# Reading a minibinder's interface with PxpB

The surface our binder covers on PxpB, a 5-oxoprolinase subunit from Actinomycetota, is made of strands and neighbouring loops. It offers aromatic rings, prolines, charged side chains and exposed backbone. The binder is a helical minibinder of 87 residues.

Target sequence: MLRSFDGSTAEANAAARALSDEVTAARFTEVADVVPGARTVLVELVPGTEPSAGLIRALEADEAQPQRGAGRRHEIAVTYDGEDLAEVAASCRMRPFEVVELHSRAEYTVAFIGFQPGFPYLLGLPPELAVPRLASPRVKVPAGSVAIAGEYSGIYPDATPGGWRLIGRTDTVLFDAESTPPTTLQPGDVVRFVPA

Starting binder sequence: SKQREKDLEEVIEEMKAEVFYEFVGLDFEGKLTMSRKETKEKAEKIIEKLLKLVKKYFKEILGMTKEEKRKVMKEMLKEIMEEVMAE

The predicted pose of the binder on its target:
Amino acid sequence: MLRSFDGSTAEANAAARALSDEVTAARFTEVADVVPGARTVLVELVPGTEPSAGLIRALEADEAQPQRGAGRRHEIAVTYDGEDLAEVAASCRMRPFEVVELHSRAEYTVAFIGFQPGFPYLLGLPPELAVPRLASPRVKVPAGSVAIAGEYSGIYPDATPGGWRLIGRTDTVLFDAESTPPTTLQPGDVVRFVPA
Amino acid sequence: SKQREKDLEEVIEEMKAEVFYEFVGLDFEGKLTMSRKETKEKAEKIIEKLLKLVKKYFKEILGMTKEEKRKVMKEMLKEIMEEVMAE
């Protein structure tokens, strides 16, 4: 089952997070998973079940109310020595230290955790730093790489393929399958980057 | 030769990265409508189908330049992805 929201990315994402929290808190027995995206909520049903009338009403509601308070705050230390930092600076018509200042002074909200386990899509990137992702990925981006693309900043939890522009690195652990929860960051959390 | 086989292995890894990046792109655009399990299964299926075609045409592909390998496998990948995503 899928619900989508219109509006700016920030508005649509806030609505998606609120609905996701509400459906999760309601604990519908037919619901196997609730996955917030950028502007969507995906509800996966237990195989062989049908959605209840209550679930259908919850997903079709015009307005959802936040079910929890503000997310946790995180400060993430970053060494701004990313492979693409100079190219990003040139593309944005500024010096590398100005990219670092803009990126590190912003406050970010975790919009959602992407398909990559623990990968946070962070909203709050200054528009001056909006650059497209690469057309083709690097085969391997190092774990801990701090990156930007479009409206987002993000952090690669593991070494994976990727095409976001790499501006720095962190030693912060973002995903550990042995941990509970296995992800450090959750939708609605607040992030600030601190130059190391 | 070892260089021709090494080139083929490298291009295969590039194609695997392209598959992964396509699904990341759906997340980036707010268009990923499948569960993580289904996404992983589709990505694995796409890669399996690609490897079967590479095996079927192994001698021809092995003899190509690295850039020709890239072009042929990107075309194979494009068709496979369209087929699997339409299922």

Every structure and outcome here comes from computation, not from measurement. Each candidate makes a replacement in the parent sequence, meaning the best binder so far.

## 1. p.Gly25Asp

What happens to predicted affinity when p.Gly25Asp enters the binder's first helix?

Result: It falls sharply, and we keep the parent sequence.

Glycine only grazes the target's Arg133. Aspartate might seem a natural partner for arginine, yet the candidate cannot be placed reliably on the target. Perhaps there is little room for a side chain here.

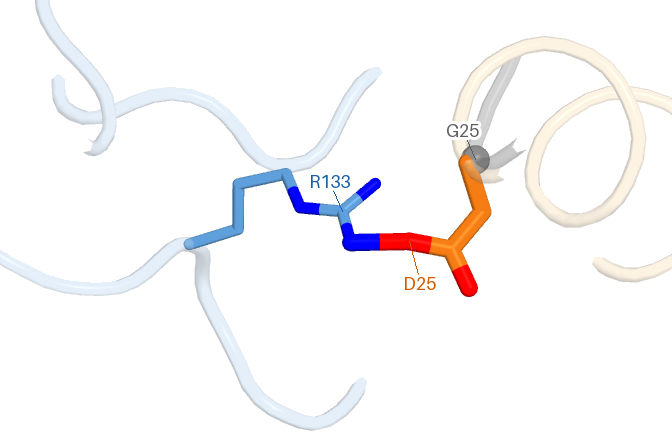
p.Gly25Asp beside target Arg133, with the old residue gray, the new side chain orange and the target blue. In every panel, a dashed line is a polar contact in that particular model; only those that persist from model to model count as bonds in the text.

## 2. p.Ala43Met

Is predicted binding gained or reduced with p.Ala43Met, in the second helix?

Result: Gained, and Met43 joins the parent sequence.

Alanine makes no consistent contact, whereas methionine reaches the target's Phe115. Binder Ser35 also comes to rest against target Glu44. The longer, flexible, nonpolar side chain probably helps by covering more of the aromatic ring.

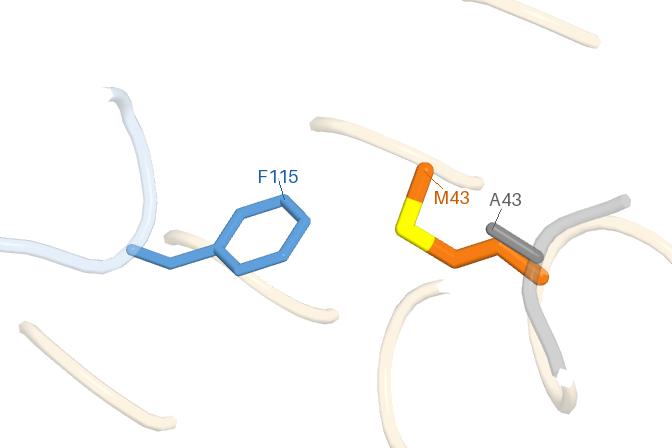
p.Ala43Met beside target Phe115.

## 3. p.Gly25Met

In the computational model, does p.Gly25Met tighten or loosen the complex?

Result: It loosens it greatly, so glycine stays.

Methionine lies against target Arg133, making more contact than glycine does. Elsewhere, however, binder Tyr21 and Lys74 lose touch with target Ser136, and binder Ser35 leaves target Glu44. Added bulk may shift the binder enough to cost more than the local contact earns.

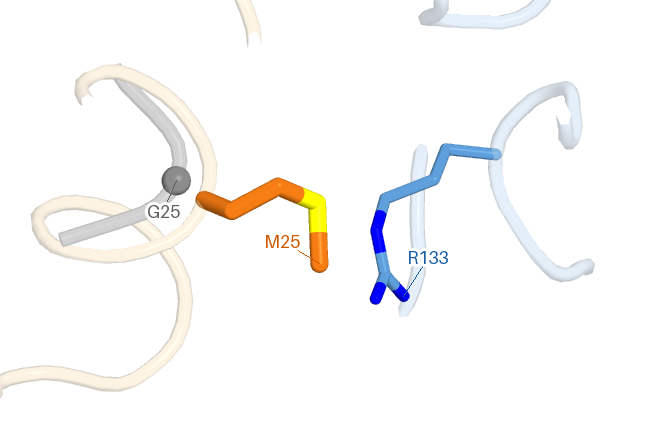
p.Gly25Met beside target Arg133.

## 4. p.Tyr21Met

If we make p.Tyr21Met in the first helix, do we lose predicted affinity?

Result: Yes, it falls steeply, and we keep tyrosine.

Tyrosine nestles between the target loops carrying Arg133 and Gly163, hydrogen bonding to both. Methionine retains only packing against target Pro137 and Gly162, and binder Glu18 and Phe20 lose contacts too. A nonpolar chain seems a poor substitute where the target offers polar backbone groups.

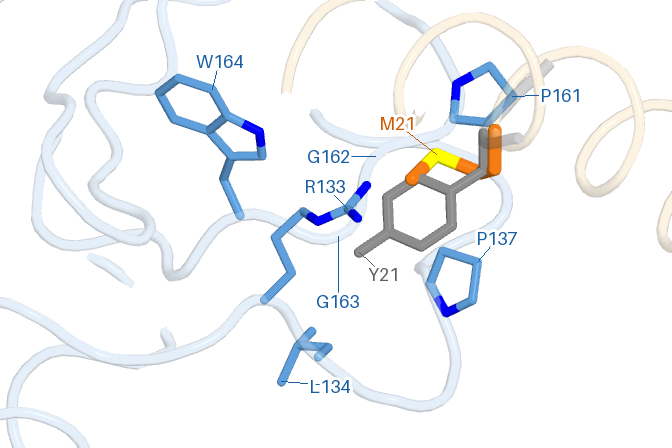
p.Tyr21Met among target Arg133, Leu134, Pro137, Gly162 and Gly163.

## 5. p.Phe28Asp

How would p.Phe28Asp, late in the first helix, change the modelled interaction?

Result: It would weaken it severely, so the parent sequence stands.

Phenylalanine sits in a largely hydrophobic patch that includes target Tyr121, Ala149, Tyr152 and Trp164. With aspartate, no dependable bound arrangement emerges. A short carboxylate would presumably cover this patch poorly and be costly to take out of water.

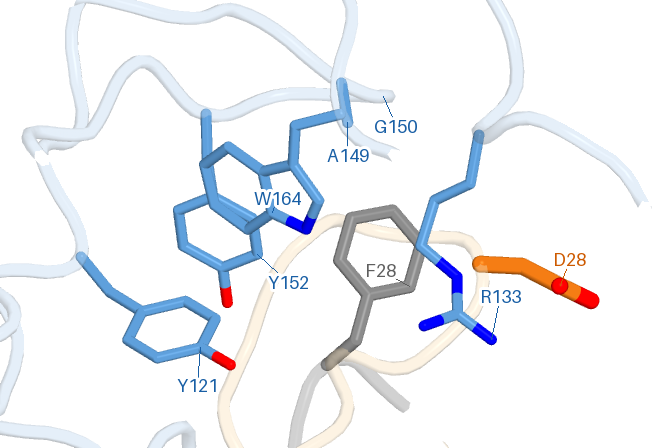
p.Phe28Asp, laid onto the parent's pose, among target Tyr121, Ala149, Tyr152 and Trp164.

## 6. p.Met34Leu

What does p.Met34Leu, in the loop after the first helix, do to computed affinity?

Result: Affinity holds about steady in the model, and methionine stays.

Both side chains merely brush target Leu42. Binder Arg36 trades a backbone hydrogen bond from target Ile113 to Phe115, and binder Lys74 loses its bond to target Ser136. Exchanging similar residues at the rim appears to matter little.

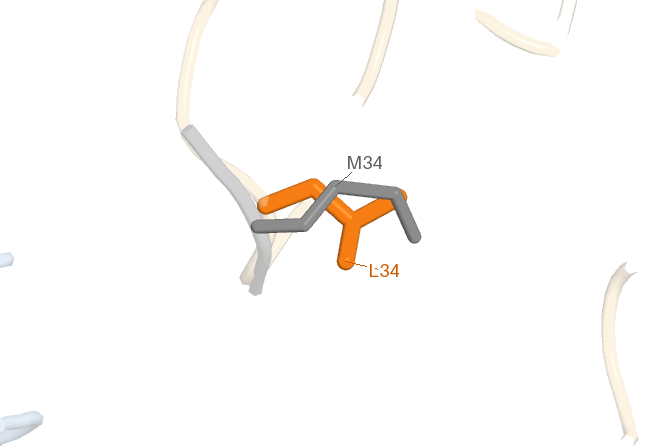
p.Met34Leu, with no target residue near enough to draw.

## 7. p.Met43Lys

Do we gain or reduce predicted binding with p.Met43Lys?

Result: We reduce it greatly, and methionine is retained.

Methionine rests on target Phe115, while the lysine candidate has no trustworthy placement. Both side chains are long and flexible, so reach alone seems insufficient. Since even alanine supports a complex here, the charge is the likely problem.

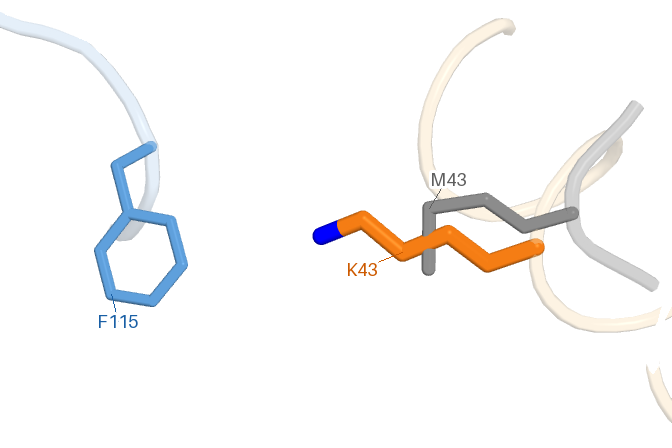
p.Met43Lys beside target Phe115.

## 8. p.Gly25Glu

Does p.Gly25Glu tighten or loosen the modelled complex?

Result: It loosens it, and glycine stays again.

Glutamate packs against target Arg133 and forms a salt bridge that glycine cannot. That pairing may explain why it fares less badly than aspartate or methionine. Still, all three lose to glycine, which suggests that space matters more here than complementary charge.

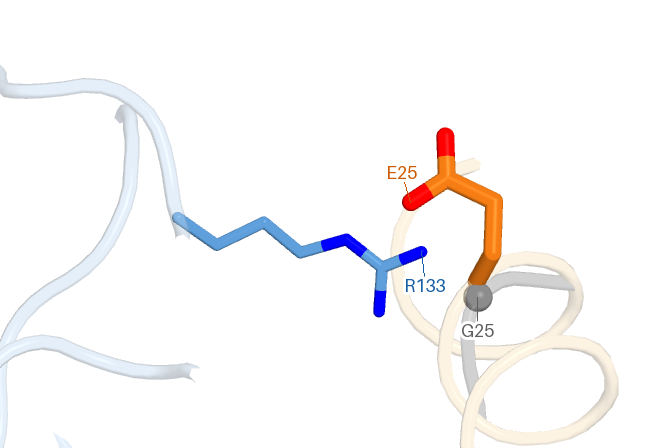
p.Gly25Glu beside target Arg133.

## 9. p.Phe28Met

If we make p.Phe28Met, do we lose affinity in the prediction?

Result: No, we gain it, and Met28 is carried forward.

Methionine keeps the ring's contacts with target Ala149, Tyr152 and Trp164 but gives up Tyr121, Arg133 and Gly150. Binder Ser35 also eases off target Glu44. These losses do not explain an improvement. A flexible nonpolar chain may simply fit the patch more comfortably, without the charge that aspartate brings.

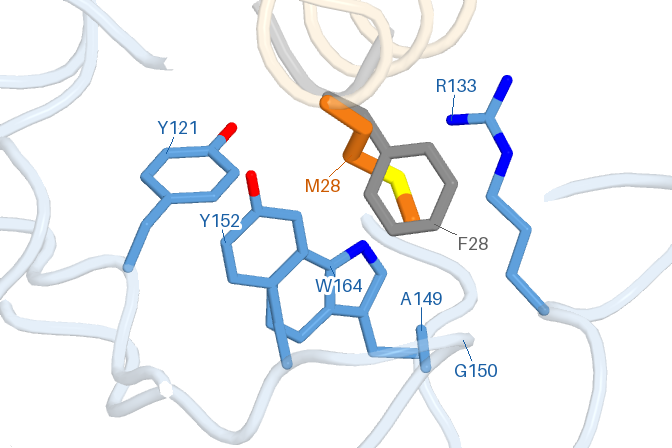
p.Phe28Met among target Tyr121, Arg133, Ala149, Tyr152 and Trp164.

## 10. p.Glu18Asn

How would p.Glu18Asn, in the first helix, change the predicted interaction?

Result: It likely wouldn't change it, and we keep glutamate.

Glutamate hydrogen bonds to target Ser136 and leans on Pro137, which the shorter asparagine only skims. Meanwhile, binder Asp27 gains packing against target Phe115. Either that compensates, or the glutamate's contacts contribute little.

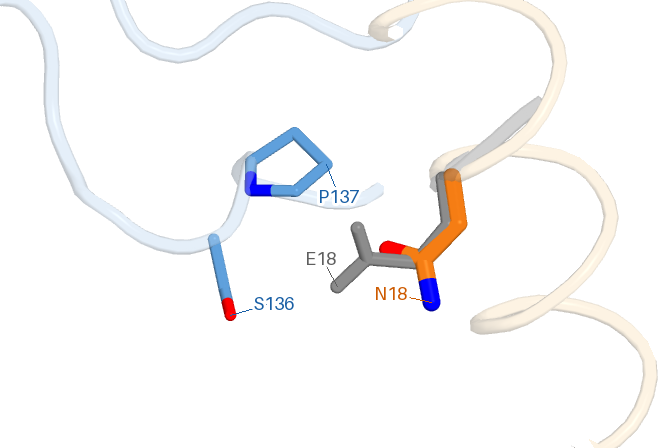
p.Glu18Asn beside target Ser136 and Pro137.

## 11. p.Phe20Lys

What happens to expected affinity when p.Phe20Lys is introduced into the first helix?

Result: It drops a long way, so phenylalanine remains.

The ring spans two target loops, touching Phe115 and Gln116 on one and Thr160 and Pro161 on the other. With lysine, the model finds no convincing way to seat the binder. A charged, narrow side chain probably cannot replace that broad nonpolar face.

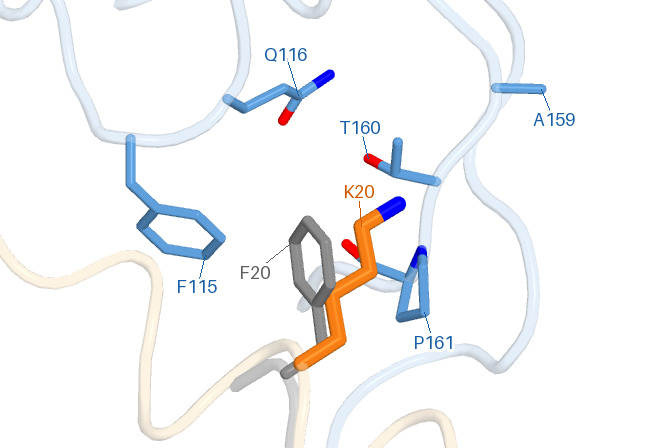
p.Phe20Lys, laid onto the parent's pose, among target Phe115, Gln116, Thr160 and Pro161.

## 12. p.Tyr21Ile

Is modelled binding gained or reduced with p.Tyr21Ile?

Result: Reduced, and the parent sequence is unchanged.

Isoleucine keeps the hydrogen bond from its own backbone to target Arg133 and still touches Pro137 and Gly162. Tyrosine's bonds to the target backbone at Leu134 and Gly163 disappear, as do binder Glu18's contacts, although binder Met28 reaches target Arg133. As with methionine at position 21, the missing polar group is a plausible cause.

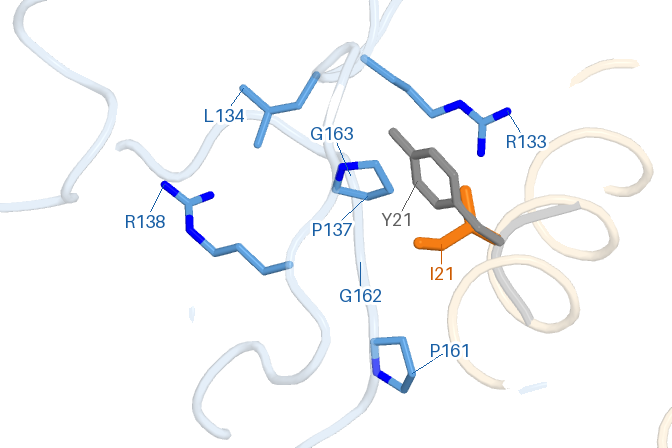
p.Tyr21Ile among target Arg133, Leu134, Pro137, Gly162 and Gly163.

## 13. p.Glu29Asn

In the model, does p.Glu29Asn, near the end of the first helix, tighten or loosen the complex?

Result: Neither; it is about the same, and glutamate stays.

Glutamate has only a glancing contact with target Arg39, and asparagine has no lasting partner. Binder Asp27 shifts its packing from target Tyr121 to Phe115. Opposite charges that hardly meet appear to add little.

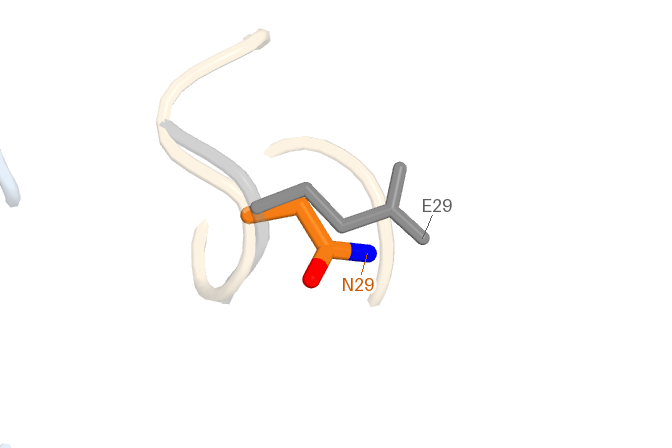
p.Glu29Asn, with no target residue close enough to show.

## 14. p.Arg36Lys

If we make p.Arg36Lys in the second helix, do we lose computed affinity?

Result: No, it is roughly kept, though arginine stays in the parent sequence.

Arginine hydrogen bonds to the target backbone at Ile113 and Gly114 and lies against Phe115. Lysine preserves the Gly114 and Phe115 contacts, while binder Asp27 loses touch with target Tyr121. Either long, positive hydrogen bond donor seems adequate.

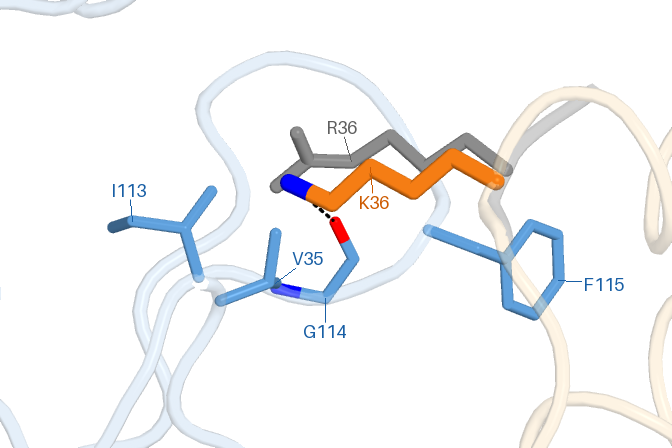
p.Arg36Lys beside target Ile113, Gly114 and Phe115.

## 15. p.Ser35His

How would p.Ser35His, just before the second helix, alter the computed interaction?

Result: It would weaken it greatly, so we keep serine.

Serine sits lightly against target Leu42 and Glu44. Histidine instead meets target Val35, and binder Met28 gains contact with target Arg133. The contacts do not account for so large a loss, though the bulkier ring may disturb the binder's loop.

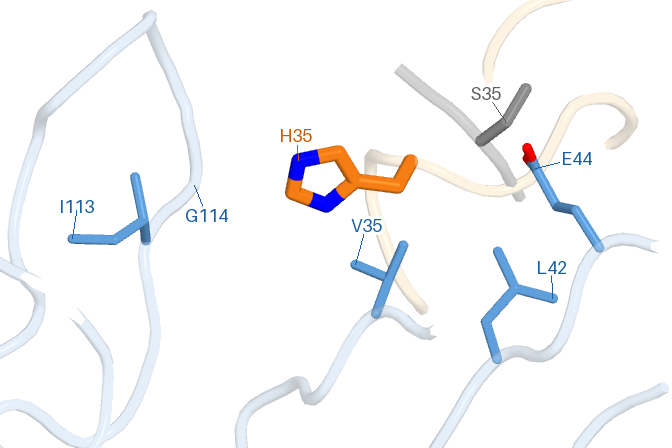
p.Ser35His near target Val35, Leu42 and Glu44.

## 16. p.Glu13Asn

What becomes of predicted affinity with p.Glu13Asn, in the first helix?

Result: It holds about steady, and the replacement is not carried forward.

Both residues only just reach target Val139. Shortening the side chain and removing its charge probably has little effect because this position lies at the edge of the interface.

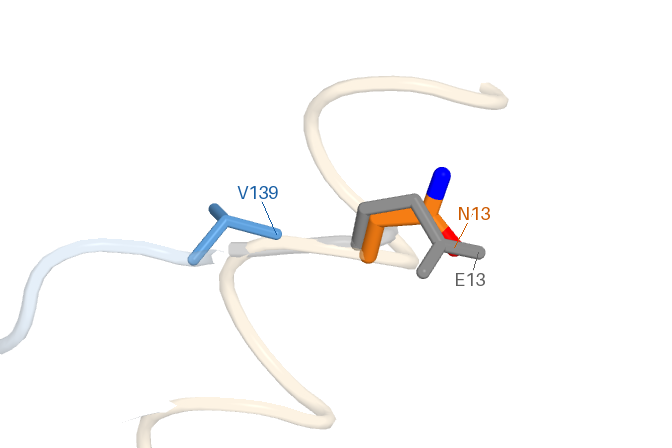
p.Glu13Asn beside target Val139.

## 17. p.Asp27Glu

Is predicted binding gained or reduced with p.Asp27Glu, in the first helix?

Result: Gained, and Glu27 enters the parent sequence.

Aspartate touches target Phe112 and Tyr121 and hydrogen bonds to the backbone of Phe115. Glutamate keeps all this, adding a hydrogen bond to Tyr121 and packing against Gly114 and Phe115. Its extra methylene plausibly positions the carboxylate better.

Contacts shift along the helix too. Binder Ala17, Val24 and Met28 gain target Pro137, Trp164 and Arg133, respectively. Binder Glu18 loses its bond to target Ser136, and binder Tyr21 stops packing against target Leu134 and Ser136.

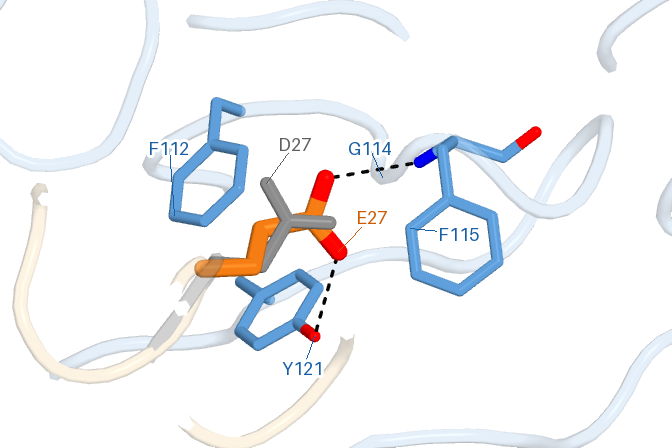
p.Asp27Glu among target Phe112, Gly114, Phe115 and Tyr121.

## 18. p.Tyr21Asp

Does p.Tyr21Asp tighten or loosen the computed complex?

Result: Neither; it is essentially unchanged, and tyrosine stays.

Aspartate gives up some packing and the hydrogen bond to target Leu134, but keeps the backbone bond to Arg133 and the contact with Pro137. It adds a salt bridge to target Arg133 and a hydrogen bond to the backbone of Gly163. These polar contacts may compensate for the ring in a way that methionine and isoleucine cannot.

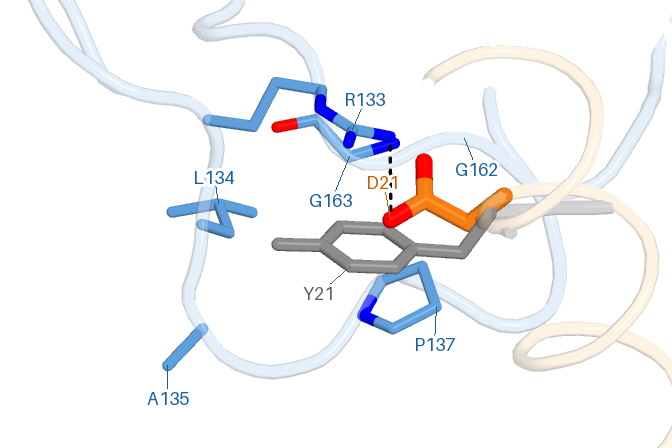
p.Tyr21Asp among target Arg133, Leu134, Pro137 and Gly163.

## What does this target want from a binder?

The best design is candidate 17, which carries p.Asp27Glu/p.Phe28Met/p.Ala43Met. It ranks far above the start, and its interface is predicted with confidence.

Final binder sequence: SKQREKDLEEVIEEMKAEVFYEFVGLEMEGKLTMSRKETKEKMEKIIEKLLKLVKKYFKEILGMTKEEKRKVMKEMLKEIMEEVMAE

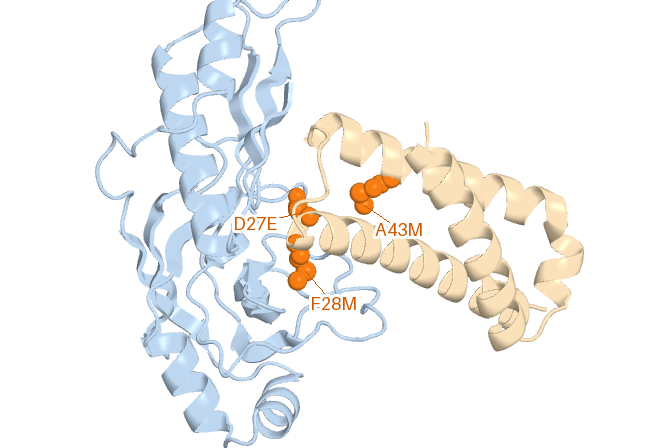
The whole final complex, with the target pale blue, the binder pale orange and the side chains of p.Asp27Glu/p.Phe28Met/p.Ala43Met as orange spheres.

The predictions favor nonpolar cover around target Phe115, supplied by binder Phe20, Phe23, Val24 and Met43, with Thr39 alongside. They also favor a hydrophobic residue at binder position 28 against target Ala149, Tyr152 and Trp164, with methionine ahead of phenylalanine. Binder Ala17 rests among target Pro137, Val139 and Pro161, though no candidate tests it.

Polar groups are favored where they have specific partners. Binder position 27 prefers glutamate, which reaches both target Tyr121 and the Phe115 backbone. Position 36 accepts arginine or lysine facing the target backbone at Gly114. Position 21 does best with a side chain that hydrogen bonds to the target's loops, either tyrosine or, in the Glu27 background, aspartate.

Binder positions 13, 18, 29 and 34 tolerate the replacements tried. The predictions argue against lysine at 20 or 43, aspartate at 28, purely nonpolar replacements at 21 and histidine at 35. At position 25 they favor keeping glycine, even when a larger residue offers a salt bridge.